Target, a protein adenylyltransferase: MNKESAELNRIKPKIVRILKKYGVKKAGIFGSYARGEQKKRSDIDILAQIPKSVNLYDFIGIKQDLEEALGKKVDLVEYGYIRLELKNRILREEVKII

Starting design, a 75-residue minibinder: MDEALREFFRMAREGLEANPEYQEDFEIFEEALREYLRAEEEGDEEAMEAALEEAYGLFRRIYLPYAQDRMLERQ

The site ran from a helical patch on the target (Leu56, Tyr57, Phe59, Ile60), across strands bearing Asp45, Asp75, Val77 and Glu78, to a region around Phe30, Tyr81, Arg83 and Leu86. The binder's first helix lay against the helical patch, and its third helix stretched along the site. All structures and binding outcomes here were computed, and none was measured. Each design was made from, and compared with, the best one so far, called the baseline.

## Design 1: Leu5, Tyr63 and Gln68

The binder received three edits: Leu5 to Ile, Tyr63 to Asn and Gln68 to Lys. Leu5 had rested on target Tyr57, and Tyr63 had grazed target Lys63 and Asp75. Gln68 had lain against target Val77 and Ile82 and hydrogen-bonded to the backbone of Tyr81 and Arg83.

The design ranked far lower and could not be placed reliably on the target. Disrupting the backbone bonds of Gln68 was a plausible cause, but the edits could not be separated.

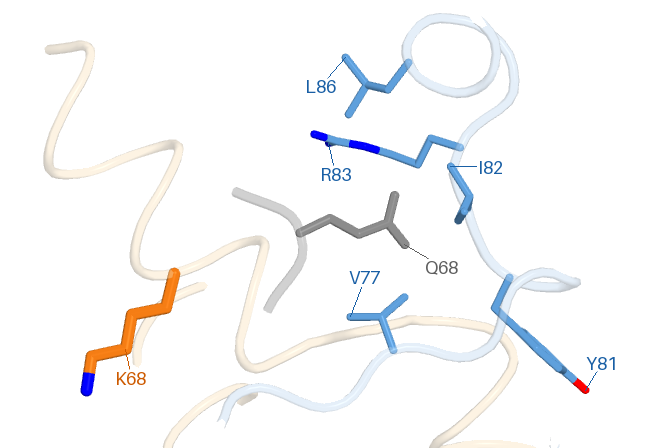
Gln68 to Lys, overlaid on the earlier pose near target Val77, Tyr81, Ile82 and Arg83, with the old side chain gray, the new one orange and target residues blue. In every panel, a dashed line is a polar contact in that particular model; the description keeps to bonds found in a majority of the models.

## Design 2: Arg60

Binder Arg60, in the third helix, was changed to Ile. It had formed a salt bridge with target Glu78 and leaned on Tyr81.

Predicted affinity fell. No dependable pose emerged, so the new contacts were unknown, but an uncharged side chain could not have kept the salt bridge.

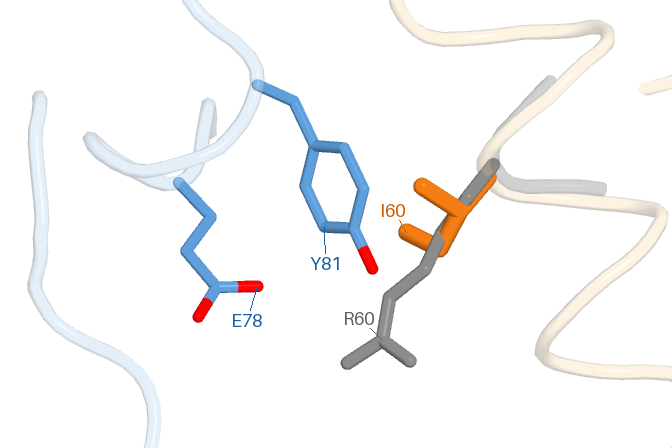
Arg60 to Ile, with target Glu78 and Tyr81.

## Design 3: Tyr56

The edit was Tyr56 to Phe, where the binder's third helix met target Asn55, Leu56 and Phe59.

This was a better predicted binder and became the baseline. Phe56 kept the same neighbors, and binder Leu64 gained contact with target Val77. The tyrosine hydroxyl had shown no hydrogen bond to the target, so a plain ring probably suited this largely nonpolar patch better.

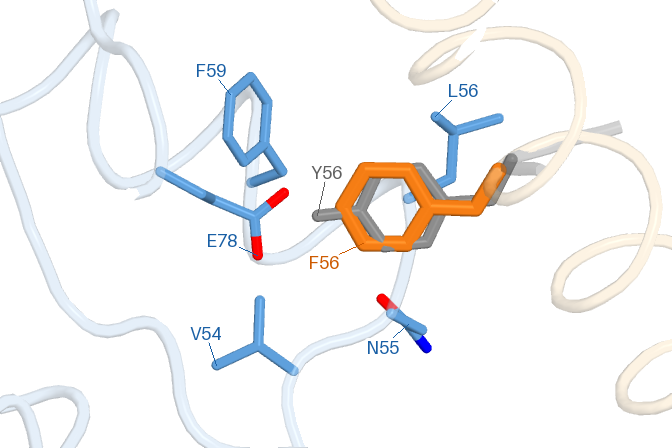
Tyr56 to Phe, with target Asn55, Leu56 and Phe59.

## Design 4: Leu64

Binder Leu64, which sat against target Val77 and Tyr81, was changed to Gln.

Predicted affinity rose sharply, and the edit was carried forward. Gln64 lay along target Glu78 and Tyr81 and hydrogen-bonded to the Glu78 backbone. Its amide probably satisfied a polar group on the strand that leucine could only cover. This apparently outweighed losing the bond from binder Tyr36 to target Tyr57 and the contact of binder Met71 with target Asp75.

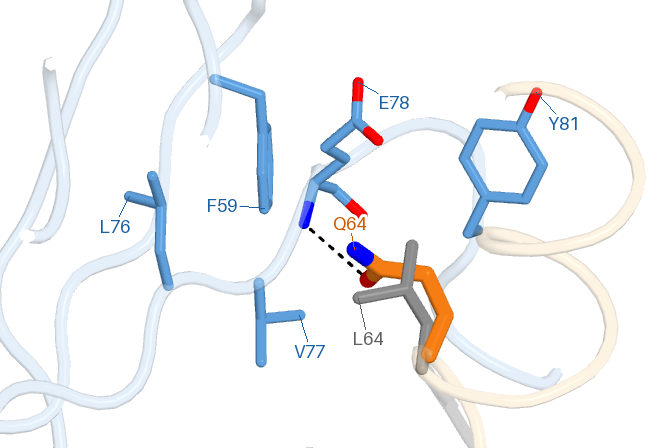
Leu64 to Gln, with target Val77, Glu78 and Tyr81.

## Design 5: Glu31

In the binder's second helix, Glu31 was changed to Gln. It had made no consistent contact with the target.

The ranking was essentially unchanged, and the baseline stayed. Gln31 also stood clear of the target, so the charge here seemed to matter little.

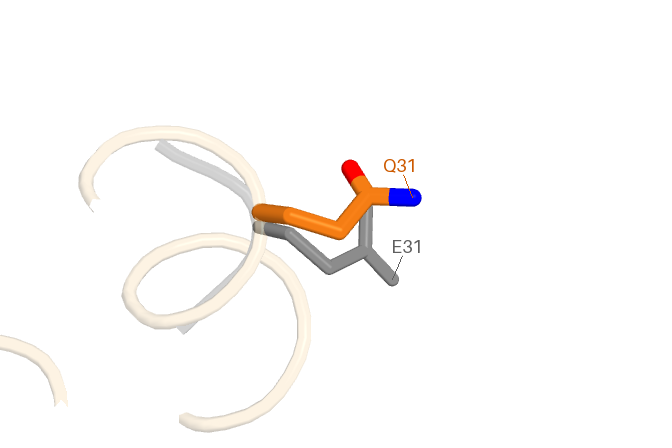
Glu31 to Gln, with no target residue close enough to be drawn.

## Design 6: Arg74

The edit was Arg74 to Lys, near the binder's C-terminus. In the baseline, this arginine only brushed target Arg35.

Predicted affinity held about level, and the edit was not kept. Lys74 formed a salt bridge with target Asp43, and its backbone hydrogen-bonded to Arg35. The added contacts brought no clear gain, perhaps because either positive side chain could serve near the target's aspartates.

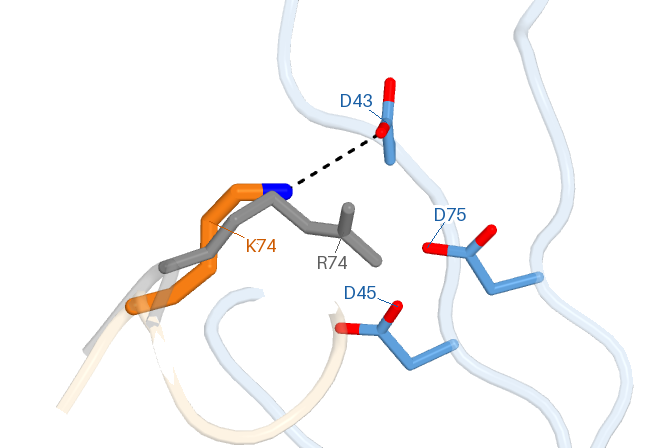
Arg74 to Lys, with target Asp43, Asp45 and Asp75.

## Design 7: Asp69

Binder Asp69, the salt-bridge partner of target Arg83, was changed to Tyr.

The result was a much poorer predicted binder. Tyr69 hydrogen-bonded to target Glu85 and touched Leu86, while binder Gln68 gained contact with target Arg83 and Ile90. These additions apparently could not replace the charge pair.

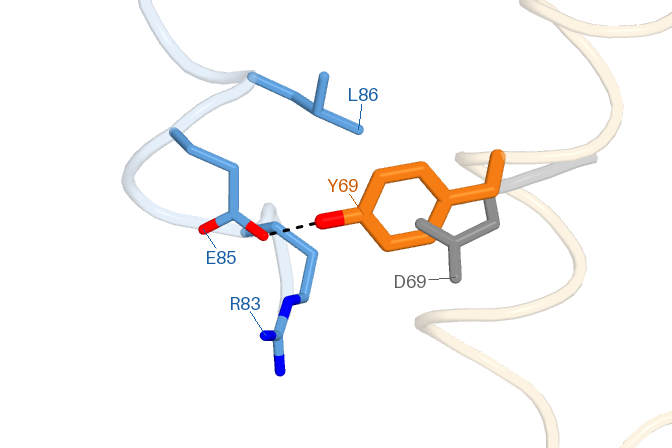
Asp69 to Tyr, with target Arg83, Glu85 and Leu86.

## Design 8: Leu5, Leu52 and Gln64

This design combined Leu5 to Val, Leu52 to Ile and Gln64 to Phe. Both binder leucines had touched target Tyr57, and Leu52 also met Leu56. Gln64 had bonded to the backbone of target Glu78, beside Tyr81.

It ranked far below the baseline. Val5 and Ile52 kept their partners, and Phe64 spread over target Phe59, Val77, Glu78 and Tyr81 without the backbone bond. Binder Asp2 also lost its hold on target Tyr57. The drop fitted a need for a hydrogen-bonding side chain at 64, although the other edits may have contributed.

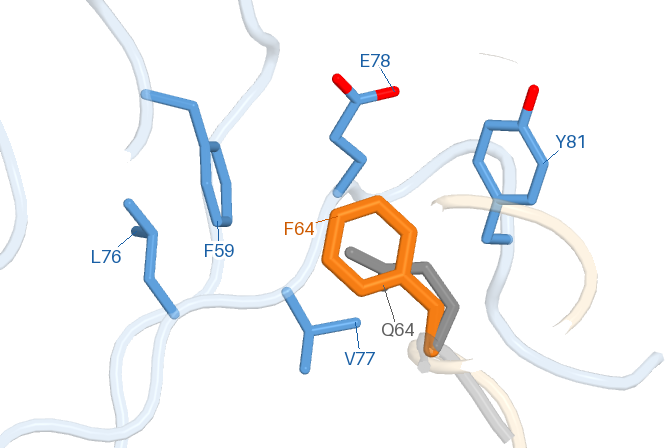
Gln64 to Phe, with target Phe59, Val77, Glu78 and Tyr81.

## Design 9: Arg60

Binder Arg60, paired with target Glu78 and resting on Tyr81, was changed to Asn.

The design ranked lower. Asn60 still touched target Tyr81, but the salt bridge was gone. A short, neutral polar group appeared to be no substitute for arginine's reach and charge.

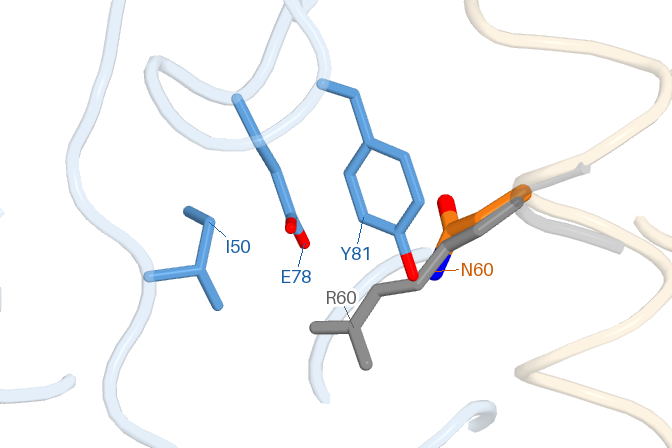
Arg60 to Asn, with target Glu78 and Tyr81.

## Design 10: Asp2

The edit was Asp2 to Tyr, in the binder's N-terminal loop. The aspartate had touched target Tyr57 and hydrogen-bonded to it.

Predicted affinity declined. Tyr2 found no lasting partner, although binder Ala4 gained contact with target Ile60, and binder Phe59 with target Leu56. Losing the small hydrogen-bond acceptor beside target Tyr57 was the likely cost.

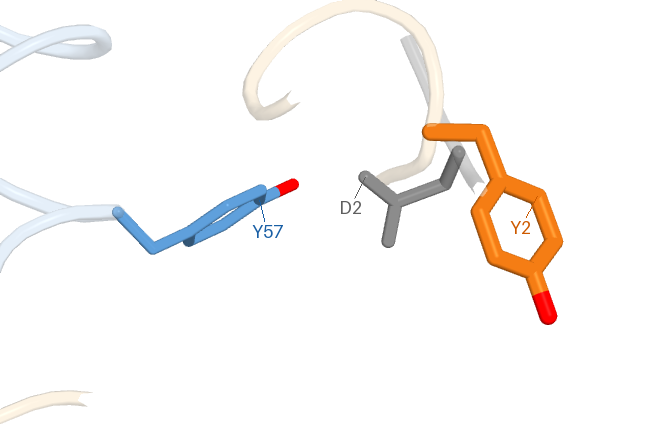
Asp2 to Tyr, with target Tyr57.

## Design 11: Arg60

Leu replaced binder Arg60, which had contacted target Glu78 through its charge and Tyr81 through packing.

Predicted affinity fell steeply. Leu60 nestled against target Phe59 and Tyr81, and binder Gln64 shifted from the target's Glu78 toward Val77 and the Leu76 backbone. The extra nonpolar contact seemed a poor exchange for the salt bridge.

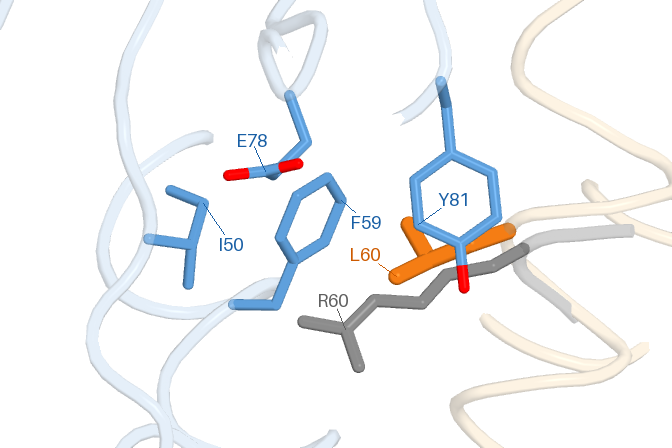
Arg60 to Leu, with target Phe59, Glu78 and Tyr81.

## Design 12: Phe56

Binder Phe56 was changed to Glu. Its ring had sat among target Asn55, Leu56 and Phe59.

This design ranked much lower. Glu56 stayed against target Asn55 and Leu56 and bonded to the Leu56 backbone, but lost Phe59. Burying a charge beside nonpolar residues was probably costly, consistent with Phe having outranked the more polar Tyr here.

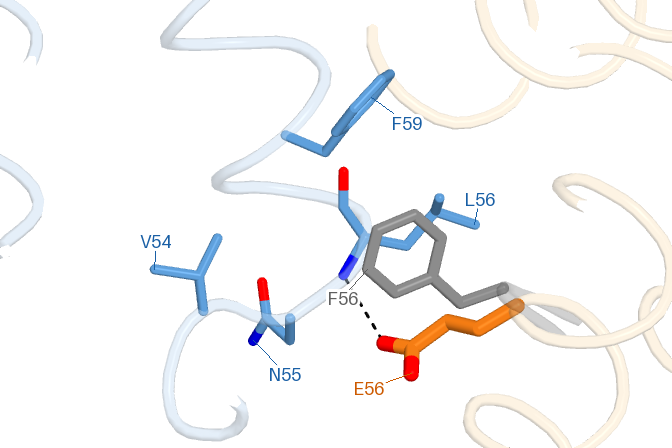
Phe56 to Glu, with target Asn55, Leu56 and Phe59.

## Design 13: Arg60

The edit was Arg60 to Phe, at the binder position that bridged to target Glu78 and lay on Tyr81.

It gave a far poorer predicted binder. Phe60 met the rings of target Phe59 and Tyr81, and binder Gln64 again lost its packing against target Glu78. Ile, Asn, Leu and Phe differed in size and polarity, yet all ranked below Arg, which pointed to the missing positive charge as the shared cause.

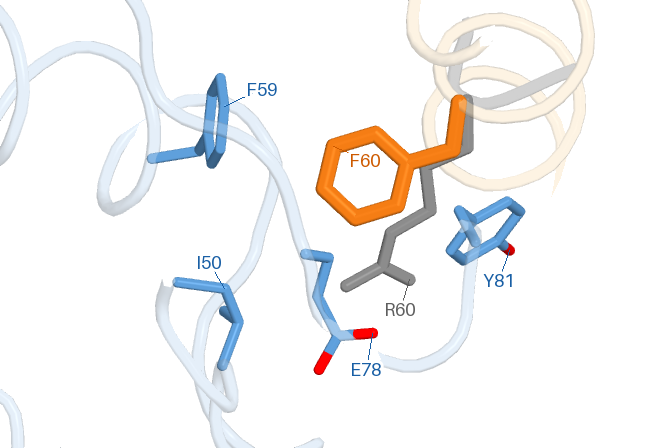
Arg60 to Phe, with target Phe59, Glu78 and Tyr81.

## Design 14: Glu7, Leu72 and Gln75

The binder edits were Glu7 to Phe, Leu72 to Ser and Gln75 to Lys. Glu7 had touched target Ile60, Leu72 had lain among target Phe30, Leu86 and Arg89, and Gln75 had lacked a regular partner.

Predicted affinity dropped heavily. Phe7 remained on target Ile60. Ser72 kept target Leu86 and bonded through its backbone to Arg89, but lost Phe30. Lys75 only skimmed target Arg35, Glu37 and Arg89. Reduced nonpolar contact at 72 may have hurt, though no edit was tested alone.

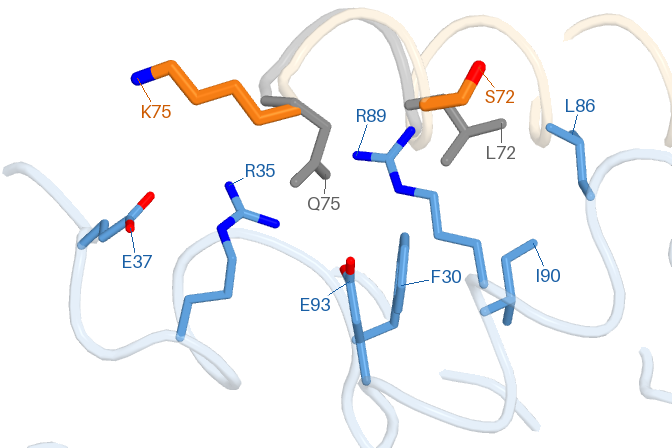
Leu72 to Ser and Gln75 to Lys, with target Phe30, Arg35, Glu37, Leu86 and Arg89.

## Design 15: Met71

Binder Met71, late in the third helix, was changed to Ser. It had reached in among target Phe30, Asp45, Leu47 and Val77.

The design ranked below the baseline. Ser71 retained target Phe30 and Asp45 but fell short of Leu47 and Val77. New hydrogen bonds, from binder Tyr63 to target Asp75 and binder Gln64 to target Glu78, apparently did not make up for the unfilled nonpolar space.

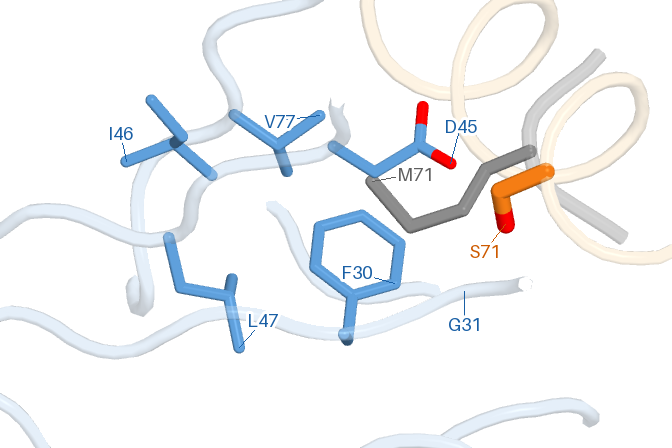
Met71 to Ser, with target Phe30, Asp45, Leu47 and Val77.

## Design 16: Asp2, Tyr63 and Leu72

This design carried Asp2 to Phe, Tyr63 to Gln and Leu72 to Met. Binder Asp2 had bonded to target Tyr57, Tyr63 had lightly touched target Lys63 and Asp75, and Leu72 had contacted target Phe30, Leu86 and Arg89.

It was a much poorer predicted binder. Neither Phe2 nor Gln63 held on to the target, and Met72 kept target Leu86 and Arg89 but lost Phe30. The lost bond at position 2 echoed design 10, but any of the edits could have contributed.

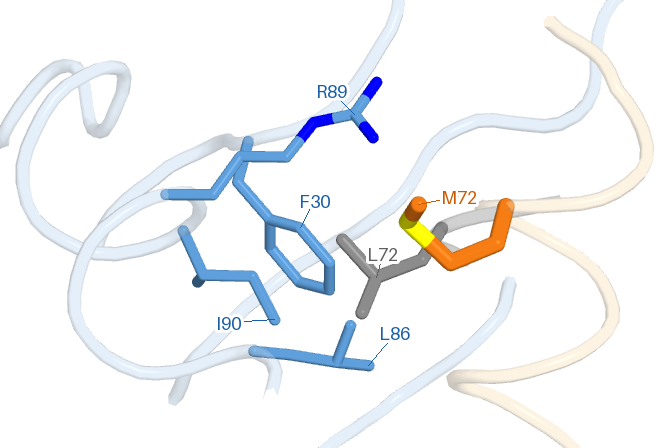
Leu72 to Met, with target Phe30, Leu86, Arg89 and Ile90.

## Design 17: Phe59

The edit was Phe59 to Val in the binder's third helix, where the ring had rested against the target's own Phe59.

The ranking fell a long way. Val59 touched target Leu56 and Phe59, while binder Asp2 lost target Tyr57 and binder Leu72 lost target Arg89. A small, branched side chain probably could not replace the ring's broad surface, and the distant losses suggested that the binder sat less snugly.

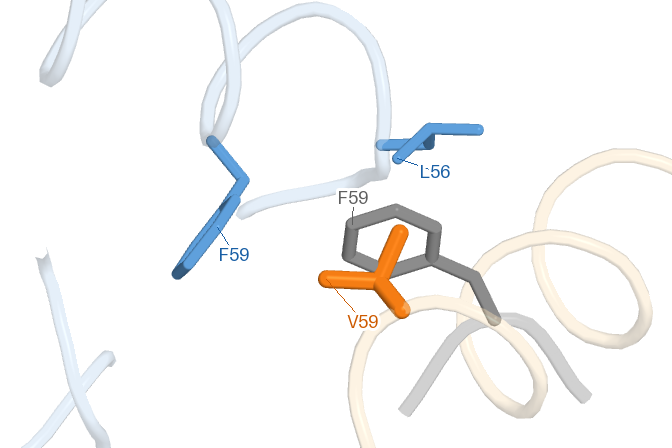
Phe59 to Val, with target Leu56 and Phe59.

## Design 18: Phe8, Glu45 and Leu72

The binder edits were Phe8 to Ala, Glu45 to Arg and Leu72 to Val. Phe8 had pressed on target Leu56, Phe59 and Ile60, Glu45 had made no persistent target contact, and Leu72 had met target Phe30, Leu86 and Arg89.

Predicted affinity rose, and this became the baseline with all three edits. Ala8 kept target Leu56 and Ile60, and Arg45 stayed off the target. Val72 retained leucine's partners, added target Ile90 and bonded through its backbone to Arg89. Binder Phe59 gained target Leu56, while binder Tyr63 settled against target Phe59 and bonded to the Leu76 backbone. Smaller side chains may have let the third helix seat more closely, but no single edit could be credited.

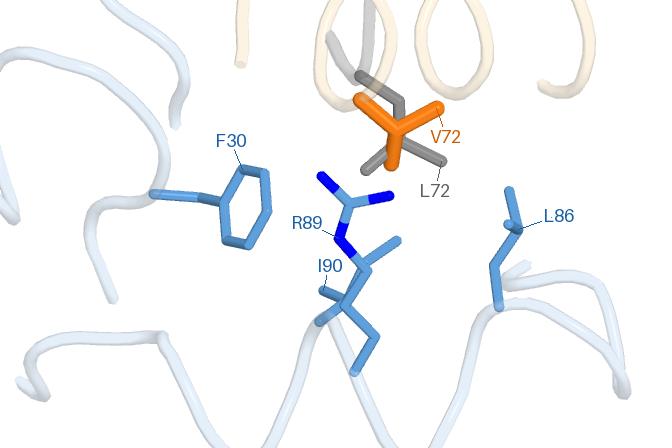
Leu72 to Val, with target Phe30, Leu86, Arg89 and Ile90.

## Design 19: Gln64

Binder Gln64 was changed to Asn. In the baseline it hydrogen-bonded to the backbone of target Leu76 and Glu78 and lay against Val77, Glu78 and Tyr81.

The design ranked far lower, and its pose shifted. Asn64 bonded to the backbone of target Tyr81 instead. Binder Gln68 lost that same backbone bond and its contacts with target Val77 and Ile82, while binder Tyr66 moved onto target Phe30, Val77 and Leu86. One methylene shorter, the amide probably could not reach the strand from the original pose.

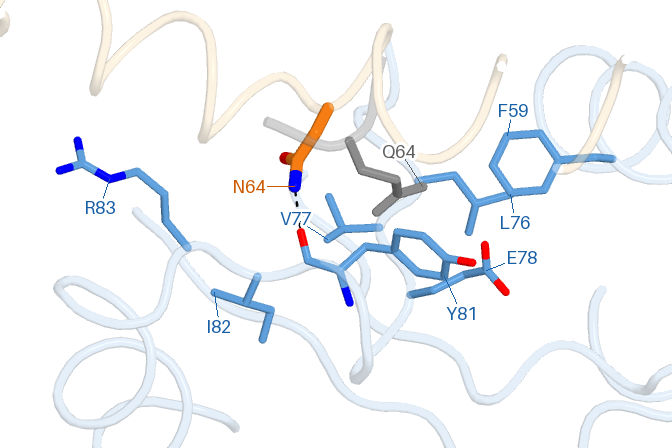
Gln64 to Asn, with target Leu76, Val77, Glu78 and Tyr81.

## The best design

Design 18 was the best overall. It carried Phe8 to Ala, Glu45 to Arg, Tyr56 to Phe, Leu64 to Gln and Leu72 to Val, ranked far higher than the start, and had a confidently predicted interface.

Final sequence: MDEALREAFRMAREGLEANPEYQEDFEIFEEALREYLRAEEEGDREAMEAALEEAFGLFRRIYQPYAQDRMVERQ

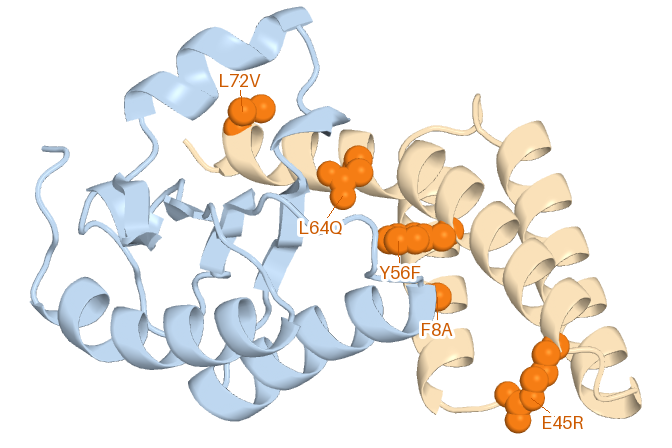
The final complex, with the target pale blue, the binder pale orange and the side chains that differ from the start as orange spheres.

## What this target wanted

At the target's helical patch around Leu56 and Phe59, the predictions favored nonpolar rings at binder positions 56 and 59. At the strands, they favored Gln at 64, with both the amide and the length to bond to the target backbone. They also favored Arg60 opposite target Glu78, Asp69 opposite target Arg83, Asp2 beside target Tyr57, and a long nonpolar side chain such as Met at 71 to reach target Leu47 and Val77.

Support was less direct for Gln68, Tyr63, Ala8 and Val72, because those binder positions changed only alongside others. The better designs kept Gln68 on the target's Tyr81 to Arg83 backbone and a branched nonpolar residue at 72 against target Phe30. Binder position 31 tolerated Gln, and position 74 accepted Arg or Lys.

The predictions argued against trading the salt bridges at binder positions 60 and 69 for packing, placing a negative charge at 56, putting a ring at 2, or shrinking 59, 64 or 71. Several lower-ranked designs gained new contacts, so matching each part of the target in charge, polarity and reach appeared to matter more than touching more of it.